# Shaping a nanobody against a NusB/RsmB/TIM44 domain protein

The target is a NusB/RsmB/TIM44 domain-containing protein from the Microgenomates group of bacteria, and the chain used here may be just one domain of it.

Target sequence: MSDQRHEHREELLRDLFACTFNGLHTERIENVKNLEHIKEILTELTDLDLIIQASAPERSLTEINKVDLAIMRLIMFESKHADTPPKVLVDEGIELAKEFGSDSSPRFINGVLAQILL

The binder is a nanobody of 121 residues, with both chains numbered sequentially rather than by an antibody scheme.

Starting nanobody: QVQLQESGGGVVGPGGSLRLACAFSGRTSSLIIIAWFRQTPGEERDFVAAIRWSSGITSYGDFVEGRFTITRDNAKNTVNLQMNFLKPEDTADYYCAAIARYGGNRWALYWGQGTQVTVSS

A model of the two together, with the target as the first chain:
């Protein structure tokens, strides 16, 4: 079921991925309304990446699929800054992984997110 | 909240060994992951090693190449990083970090002050 919150996360994911592919490029943001949200994520990117790295025992940060990385950055940021229930966030991360990731993405993302959020 | 204190840094020759310790105090029951990172001036922090607090599962950065071992000592509330076969490129400030839950289901990242490791010829 698609709802406005899921659709908003999809928009944020696309902008976050575009902004962080081959460097940091806020000029690639498609939805101007997302600019401040994306900039806030970018200010915490280093810490988010350190946590993701520490939680992903079999992959270096550079080996993590770029879409998976963007999904985890987005969800981890929301878990820290919003009141969305952790189980909903893990489920949303898995749904984004099914929509945009590879065949292995849902399992990988679940393993990382559940460890921190649940 | 969790407080972290690193110790064990120093100067060694190439091929030498050092053992770093990270001592924890405060709400240690909320710990999820303890990790070591390192940083050289002008660079971002690099992941060295992590241990999941409850399970003991460990992970390592690629550059470790089997030379370092992270272990947990529950009795002393410490996590140790045994570093063997040190190279000049291992010279850095080493930081202990904790990921811990607070306020229900929220989480935070806590840092120690760092301990310097210098590997010189």
């Amino acid at each position: 079921m698609s709802d406005q919150r899921h659709e908003h996360r999809e928009e944020l994911l696309r902008d976050l991925f575009a902004c962080t592919f081959n460097g940091l490029h806020t000029e690639r943001i498609e939805n101007v309304k997302n600019l401040e949200h994306i900039k806030e994520i970018l200010t915490e990117l280093t810490d988010l990446d350190l946590i993701i790295q520490a939680s992903a025992p079999e992959r270096s940060l550079t080996e993590i699929n770029k879409v998976d990385l963007a999904i985890m950055r987005l969800i981890m940021f929301e878990s820290k800054h919003a009141d969305t229930p952790p189980k909903v966030l893990v489920d949303e991360g898995i749904e984004l992984a099914k929509e945009f990731g590879s065949d292995s993405s849902p399992r990988f993302i679940n393993g990382v997110l559940a460890q921190i959020l649940l | 909240q969790v407080q972290l204190q690193e110790s064990g840094g120093g100067v060694v020759g190439p091929g030498g060994s050092l053992r770093l310790a990270c001592a924890f105090s405060g709400r240690t029951s909320s710990l999820i992951i303890i990790a070591w990172f390192r940083q050289t001036p002008g660079e971002e922090r690099d992941f060295v090693a992590a241990i999941r607090w409850s399970s003991g599962i460990t992970s390592y950065g690629d550059f470790v190449e089997g030379r370092f071992t992270i272990t947990r000592d529950n009795a002393k509330n410490t996590v140790n990083l045994q570093m063997n076969f040190l190279k000049p490129e291992d010279t850095a400030d080493y930081y202990c970090a904790a990921i811990a839950r607070y306020g229900g289901n929220r989480w935070a990242l806590y840092w120690g002050q760092g301990t310097q490791v210098t590997v010189s010829s």

The site on the target spans helical stretches around D47 to S55, M76 to H81 and Q115 to L117, along with P57 and a loop beginning at A82. Every structure and outcome here is a computed prediction, not a laboratory measurement.

Each mutant is built from, and compared with, the best design so far, called the reference. All changes are in the nanobody.

## CDR3 and its partners across the site

Q: The first mutant combines I32F and W107N. In CDR1, I32 rests against target I116. In CDR3, W107 lies against target I51, M76, K80 and I116 and hydrogen-bonds to S79. Would you keep this mutant or drop it?

A: Drop it; predicted binding suffers badly, and the model cannot place the nanobody with confidence. A small, polar asparagine probably cannot cover the greasy surface under the tryptophan, though the bulkier F32 may share the blame.

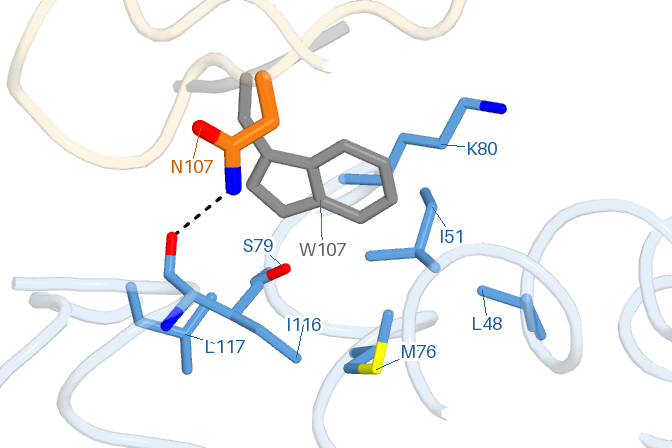
W107N is shown with the old side chain in gray, the new one in orange and target residues, including I51, M76, S79, K80 and I116, in blue. The close-ups each come from a single predicted structure, whose polar contacts are dashed; the text counts only contacts that most of the models share.

Q: G104 has no steady contact with the target, while its CDR3 neighbor N105 leans on target P86. Do G104I and N105P together raise, lower or preserve binding?

A: They roughly preserve it in the prediction, and the reference stays. I104 finds no steady partner, and P105 only grazes target K80. Nanobody R106 trades its salt bridge with target D83 and its hydrogen bond to the K80 backbone for a bond to the T84 backbone and contact with P86. These gains and losses may cancel.

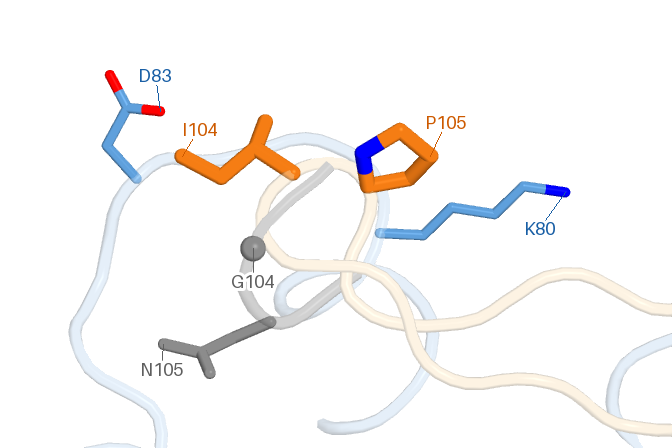
N105P and G104I are shown near target K80 and D83, with the old binder laid onto the new pose.

Q: I99, in CDR3, touches target I51 and I116. Can I99A be regarded as beneficial for engaging the target?

A: Yes, it is predicted to be beneficial, and this mutant becomes the reference. A99 still reaches target I51 but not I116. Nanobody N105 gains a hydrogen bond to the target's D83 backbone, R101 moves a backbone bond from target Q115 to L117, and R106 now lies against target K80 instead of bonding to its backbone. Nanobody I33 eases off target A54. A smaller side chain may let the loop settle more comfortably.

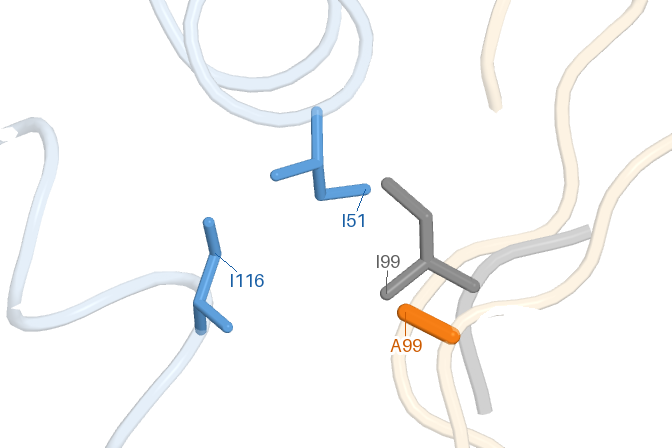
I99A is shown with target I51 and I116.

Q: S59, in CDR2, hydrogen-bonds to the backbone of target A54, and L109, in CDR3, sits against target D47. Would you keep or drop a mutant carrying S59T and L109K?

A: Drop it; expected binding falls sharply, and no reliable binding position emerges. Lysine might seem a natural partner for target D47, but it also brings charge close to the hydrophobic I51. Threonine keeps the hydroxyl while adding a branch that may crowd it. Either change could be responsible.

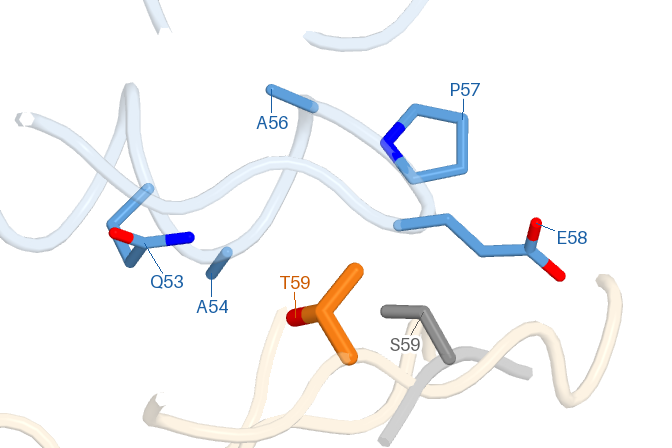
S59T is shown beside target Q53, A54, A56, P57 and E58.

Q: W107 spreads across target I51, M76, S79, K80 and I116, with a hydrogen bond to S79. Does W107V raise, lower or preserve binding?

A: It lowers predicted binding, so W107 stays. Valine holds only a backbone-to-backbone hydrogen bond with target S79. New contacts from nanobody R45 to target L50 and from N105 to target P85 do not compensate. Being hydrophobic is apparently not enough here; the broad indole ring probably matters because it bridges separate helices.

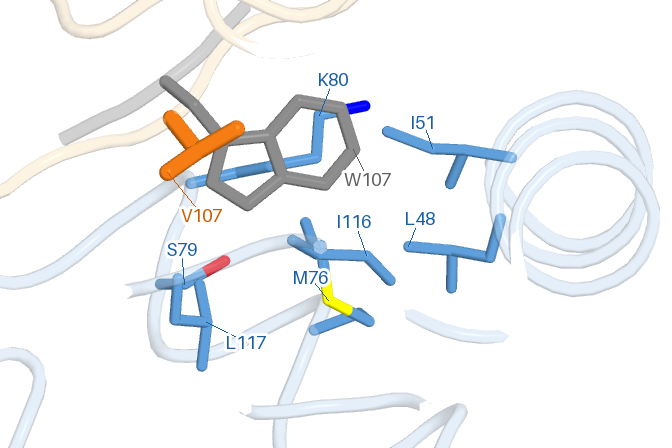
W107V is shown among target residues including I51, M76, S79, K80 and I116.

Q: I32 rests against target I116. Can I32V, which trims away a single carbon, be regarded as beneficial?

A: No, it is modelled as detrimental and is set aside. V32 only brushes target Q115 and I116. Farther off, nanobody N105 loses its bond to the target's D83 backbone, and R106 comes away from target K80 and H81. The reach of isoleucine may help seat the whole nanobody.

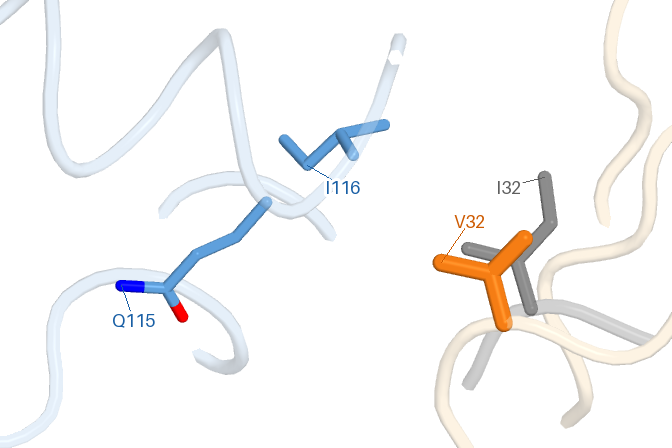
I32V is shown with target Q115 and I116.

Q: G104 makes no lasting contact with the target. Would you keep G104D or drop it?

A: Drop it; predicted binding suffers. D104 gains no steady partner, nanobody N105 loses its bond to the target's D83 backbone, and R106 leaves target K80 and H81. Since isoleucine was tolerated here alongside N105P, glycine does not seem essential. A negative charge near target D83 is the likelier trouble.

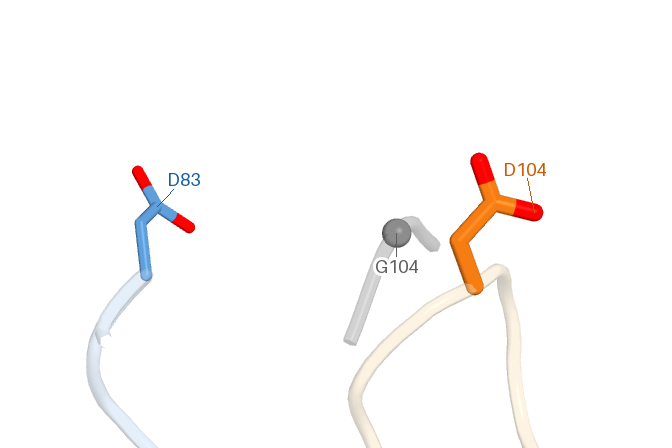
G104D is shown near target D83.

## CDR2 and the tip of CDR3

Q: A50, in CDR2, only just reaches target A54. R106, in CDR3, runs along target K80, H81 and A82 and forms a salt bridge with D83. Do A50E and R106S together raise, lower or preserve binding?

A: They lower computed binding, and the reference stands. The nanobody adopts a different pose, in which E50 hydrogen-bonds to target Q53 and S106 has no steady contact. Losing arginine's length and charge is a plausible cause, but the glutamate could also drive the shift.

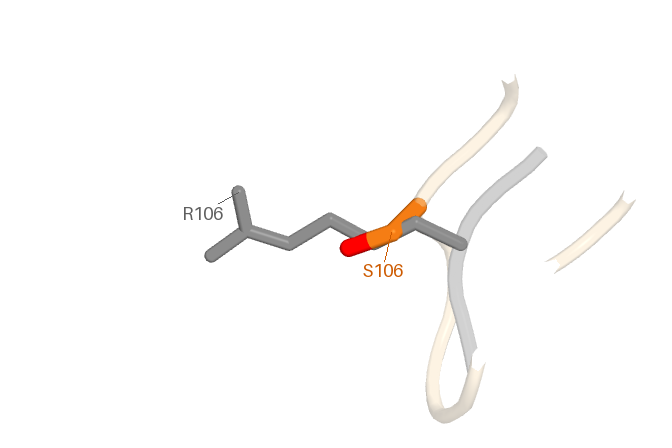
R106S is shown with the old binder laid onto the new pose, and no target residue is close enough to be drawn.

Q: R52, in CDR2, leans on target Q115. N105 touches target P86 and hydrogen-bonds to the D83 backbone. Can R52F with N105F be regarded as beneficial?

A: Yes, the prediction improves, and both changes enter the reference. F52 contacts target S55 as well as Q115. F105 has a backbone hydrogen bond to target D83 and lies across D83, P85 and P86. Target I51 also gains contact with nanobody L109 as it loses A99. Aromatic rings often stack well against prolines, which may explain the fit at 105, though neither change is tested alone.

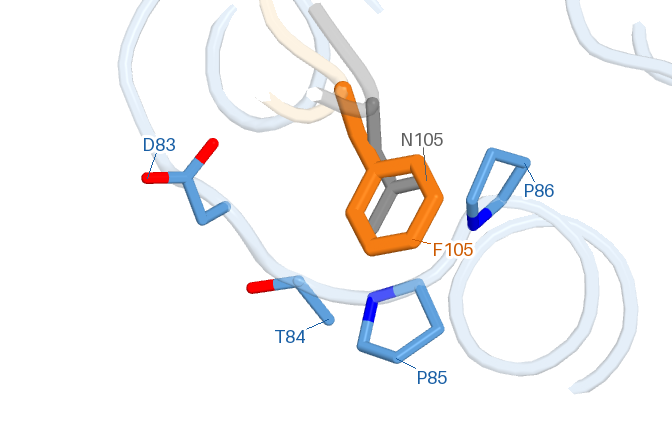
N105F is shown against target D83, T84, P85 and P86.

Q: Y102, in CDR3, makes only glancing contact with target K80. Would you keep Y102E or drop it?

A: Drop it; binding is expected to weaken. Glutamate could in principle pair with that lysine, yet E102 makes no steady contact. So small a difference in contacts does not explain the result.

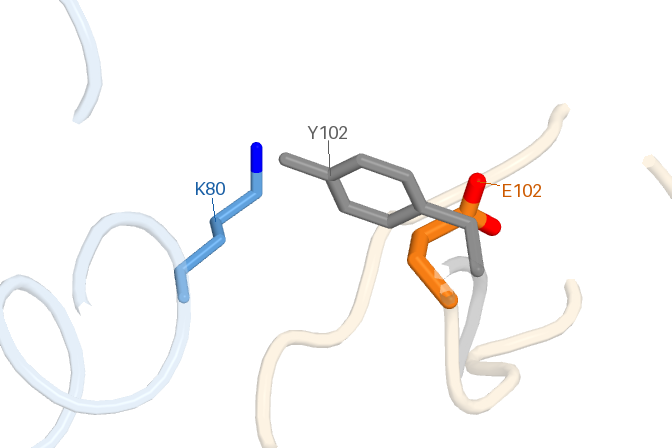
Y102E is shown near target K80.

Q: F52 lies against target S55 and Q115, while S59 hydrogen-bonds to the target's A54 backbone and touches P57. Do F52L and S59W together raise, lower or preserve binding?

A: They lower predicted binding greatly, and neither is kept. L52 retains only target Q115, and W59 retains P57 without the hydrogen bond. Nanobody F105 loses its backbone bond to target D83, R106 lies less closely against that residue, and L109 leaves target I51. Nanobody A99 regains target I51 and R101 bonds to the target's I116 backbone, to little avail. The smaller residue at 52, the bulkier one at 59, or both may unsettle the interface.

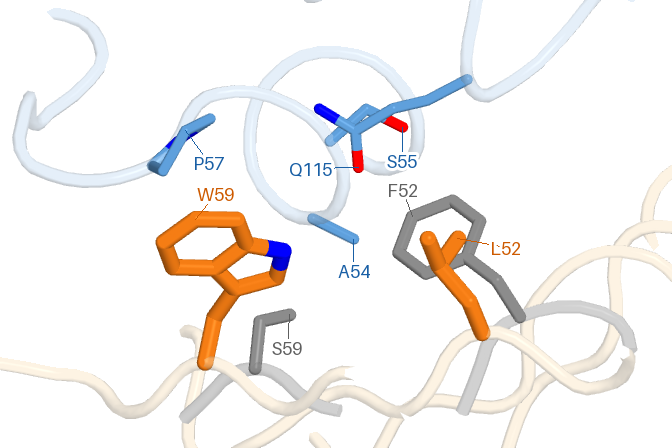
S59W and F52L are shown with target A54, S55, P57 and Q115.

Q: S59 bonds to the target's A54 backbone beside P57, and Y102 skims target K80. Can S59V with Y102W be regarded as beneficial?

A: No, it is strongly detrimental in the model, and the reference holds. V59 touches target P57 but has no hydroxyl to offer A54, and W102 finds no steady contact. Threonine, tryptophan and valine at 59 all appear in much poorer mutants, suggesting a need for both small size and a hydroxyl. Each comes with a second change, however, so this remains an inference.

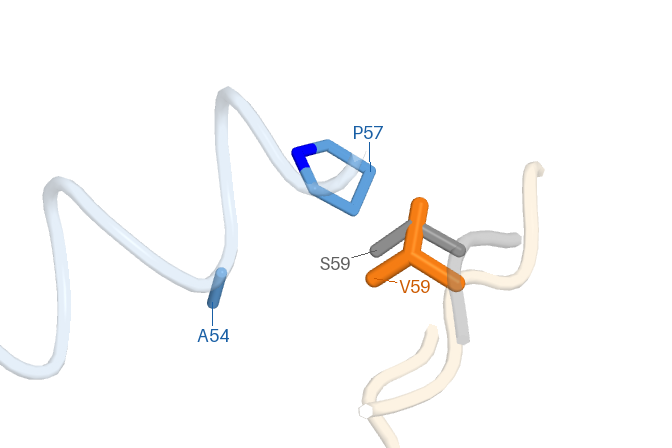
S59V is shown with target A54 and P57.

Q: A50 sits at the edge of contact with target A54, and R106 extends along target K80 to D83, ending in a salt bridge. Would you keep or drop A50K with R106Q?

A: Drop it; predicted binding suffers severely. K50 presses against target A54 and hydrogen-bonds to its backbone and to Q115. Meanwhile, nanobody S59 loses target A54 and P57, F52 loses target S55, and Q106 keeps only target K80. The lysine seems to displace its neighbors, and glutamine cannot form the salt bridge, so both may contribute.

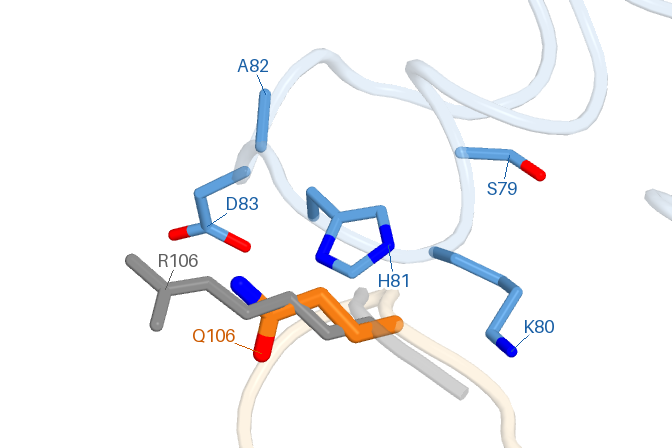
R106Q is shown beside target S79, K80, H81, A82 and D83.

## The hydrophobic face around target I51

Q: L109 lies against target D47 and I51. Does L109Q raise, lower or preserve binding?

A: It lowers computed binding by a wide margin, so leucine stays. Q109 keeps both neighbors and even adds a hydrogen bond to the target's D47 backbone, while nanobody F105 loses its backbone bond to target D83. Burying a polar amide beside target I51 probably costs more than the new bond repays. The earlier result with lysine here fits that reading.

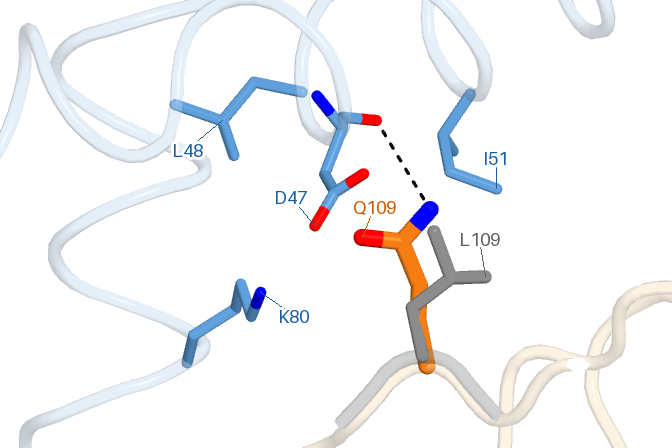
L109Q is shown with target D47, L48, I51 and K80.

Q: I33, in CDR1, lightly touches target I51 and A54, and G104 just grazes target D83. Can I33Y with G104Y be regarded as beneficial?

A: No, it is predicted to be highly detrimental and is discarded. Y33 makes fuller contact with target I51 and A54, nanobody F52 reaches target A54, and R101 bonds to the target's I116 backbone. But Y104 has no steady partner, F105 loses its backbone bond to target D83, and R106 leaves target H81 and A82. Nanobody D62 also approaches the like-charged target E63. Added bulk at either position may tilt the nanobody off its seat.

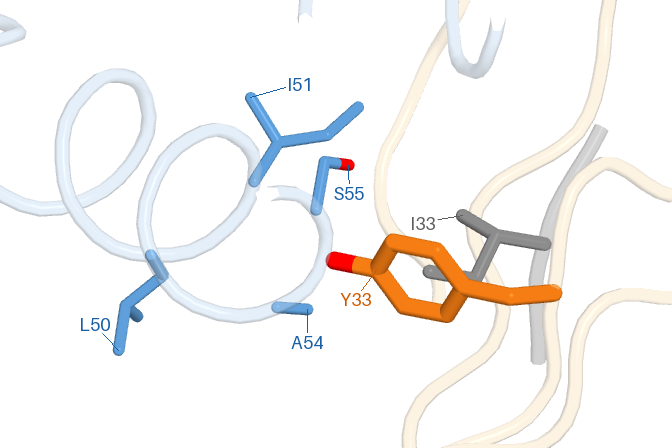
I33Y is shown with target L50, I51, A54 and S55.

Q: A99 has only faint contact with target I51. F105 covers target D83, P85 and P86, with a backbone hydrogen bond to D83. Would you keep or drop A99G with F105Y?

A: Keep it; predicted binding improves, and this becomes the reference. G99 has no steady target contact, and Y105 preserves those of the phenylalanine. Nanobody R45 now meets target L50, F52 reaches target I116, and Y102 hydrogen-bonds to the target's K80 backbone. Extra room at 99 may again help the loop settle, though the tyrosine's share cannot be separated.

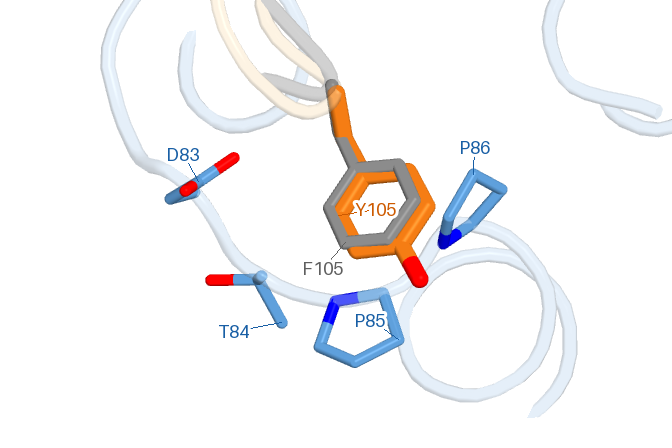
F105Y is shown against target D83, T84, P85 and P86.

## What the target asks of a binder

That last mutant is the best design overall. It differs from the start by R52F, I99G and N105Y, is predicted to bind far better, and has a confidently modelled interface.

Final nanobody: QVQLQESGGGVVGPGGSLRLACAFSGRTSSLIIIAWFRQTPGEERDFVAAIFWSSGITSYGDFVEGRFTITRDNAKNTVNLQMNFLKPEDTADYYCAAGARYGGYRWALYWGQGTQVTVSS

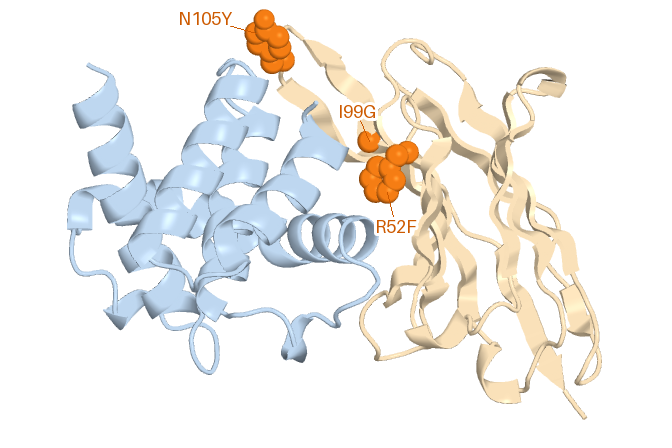
The whole final complex is shown with the target in pale blue, the binder in pale orange and the side chains that differ from the start as orange spheres.

The predictions favor a hydrophobic center, with nanobody W107 spanning target I51, M76, K80 and I116, L109 beside target I51, and I32 against target I116. Single changes support each of these, as well as a small residue at 99. Framework residues F37, R45 and W111 surround target L50, and F47 covers target Q53 and A54, though none of these is varied.

Paired changes give less certain guidance. They favor an aromatic ring at nanobody position 52 against target S55, Q115 and I116, and another at 105 over the target's prolines P85 and P86. They also support keeping S59 for its bond to the target's A54 backbone and R106 for its reach along target K80 to D83.

The predictions argue against shrinking nanobody residues 32 or 107, putting a polar side chain at 109, or placing acids at 102 or 104. More tentatively, they discourage extra bulk at 33, 50 and 59. Throughout, an added hydrogen bond or closer contact is no guarantee of better predicted binding when it disturbs the neighboring fit.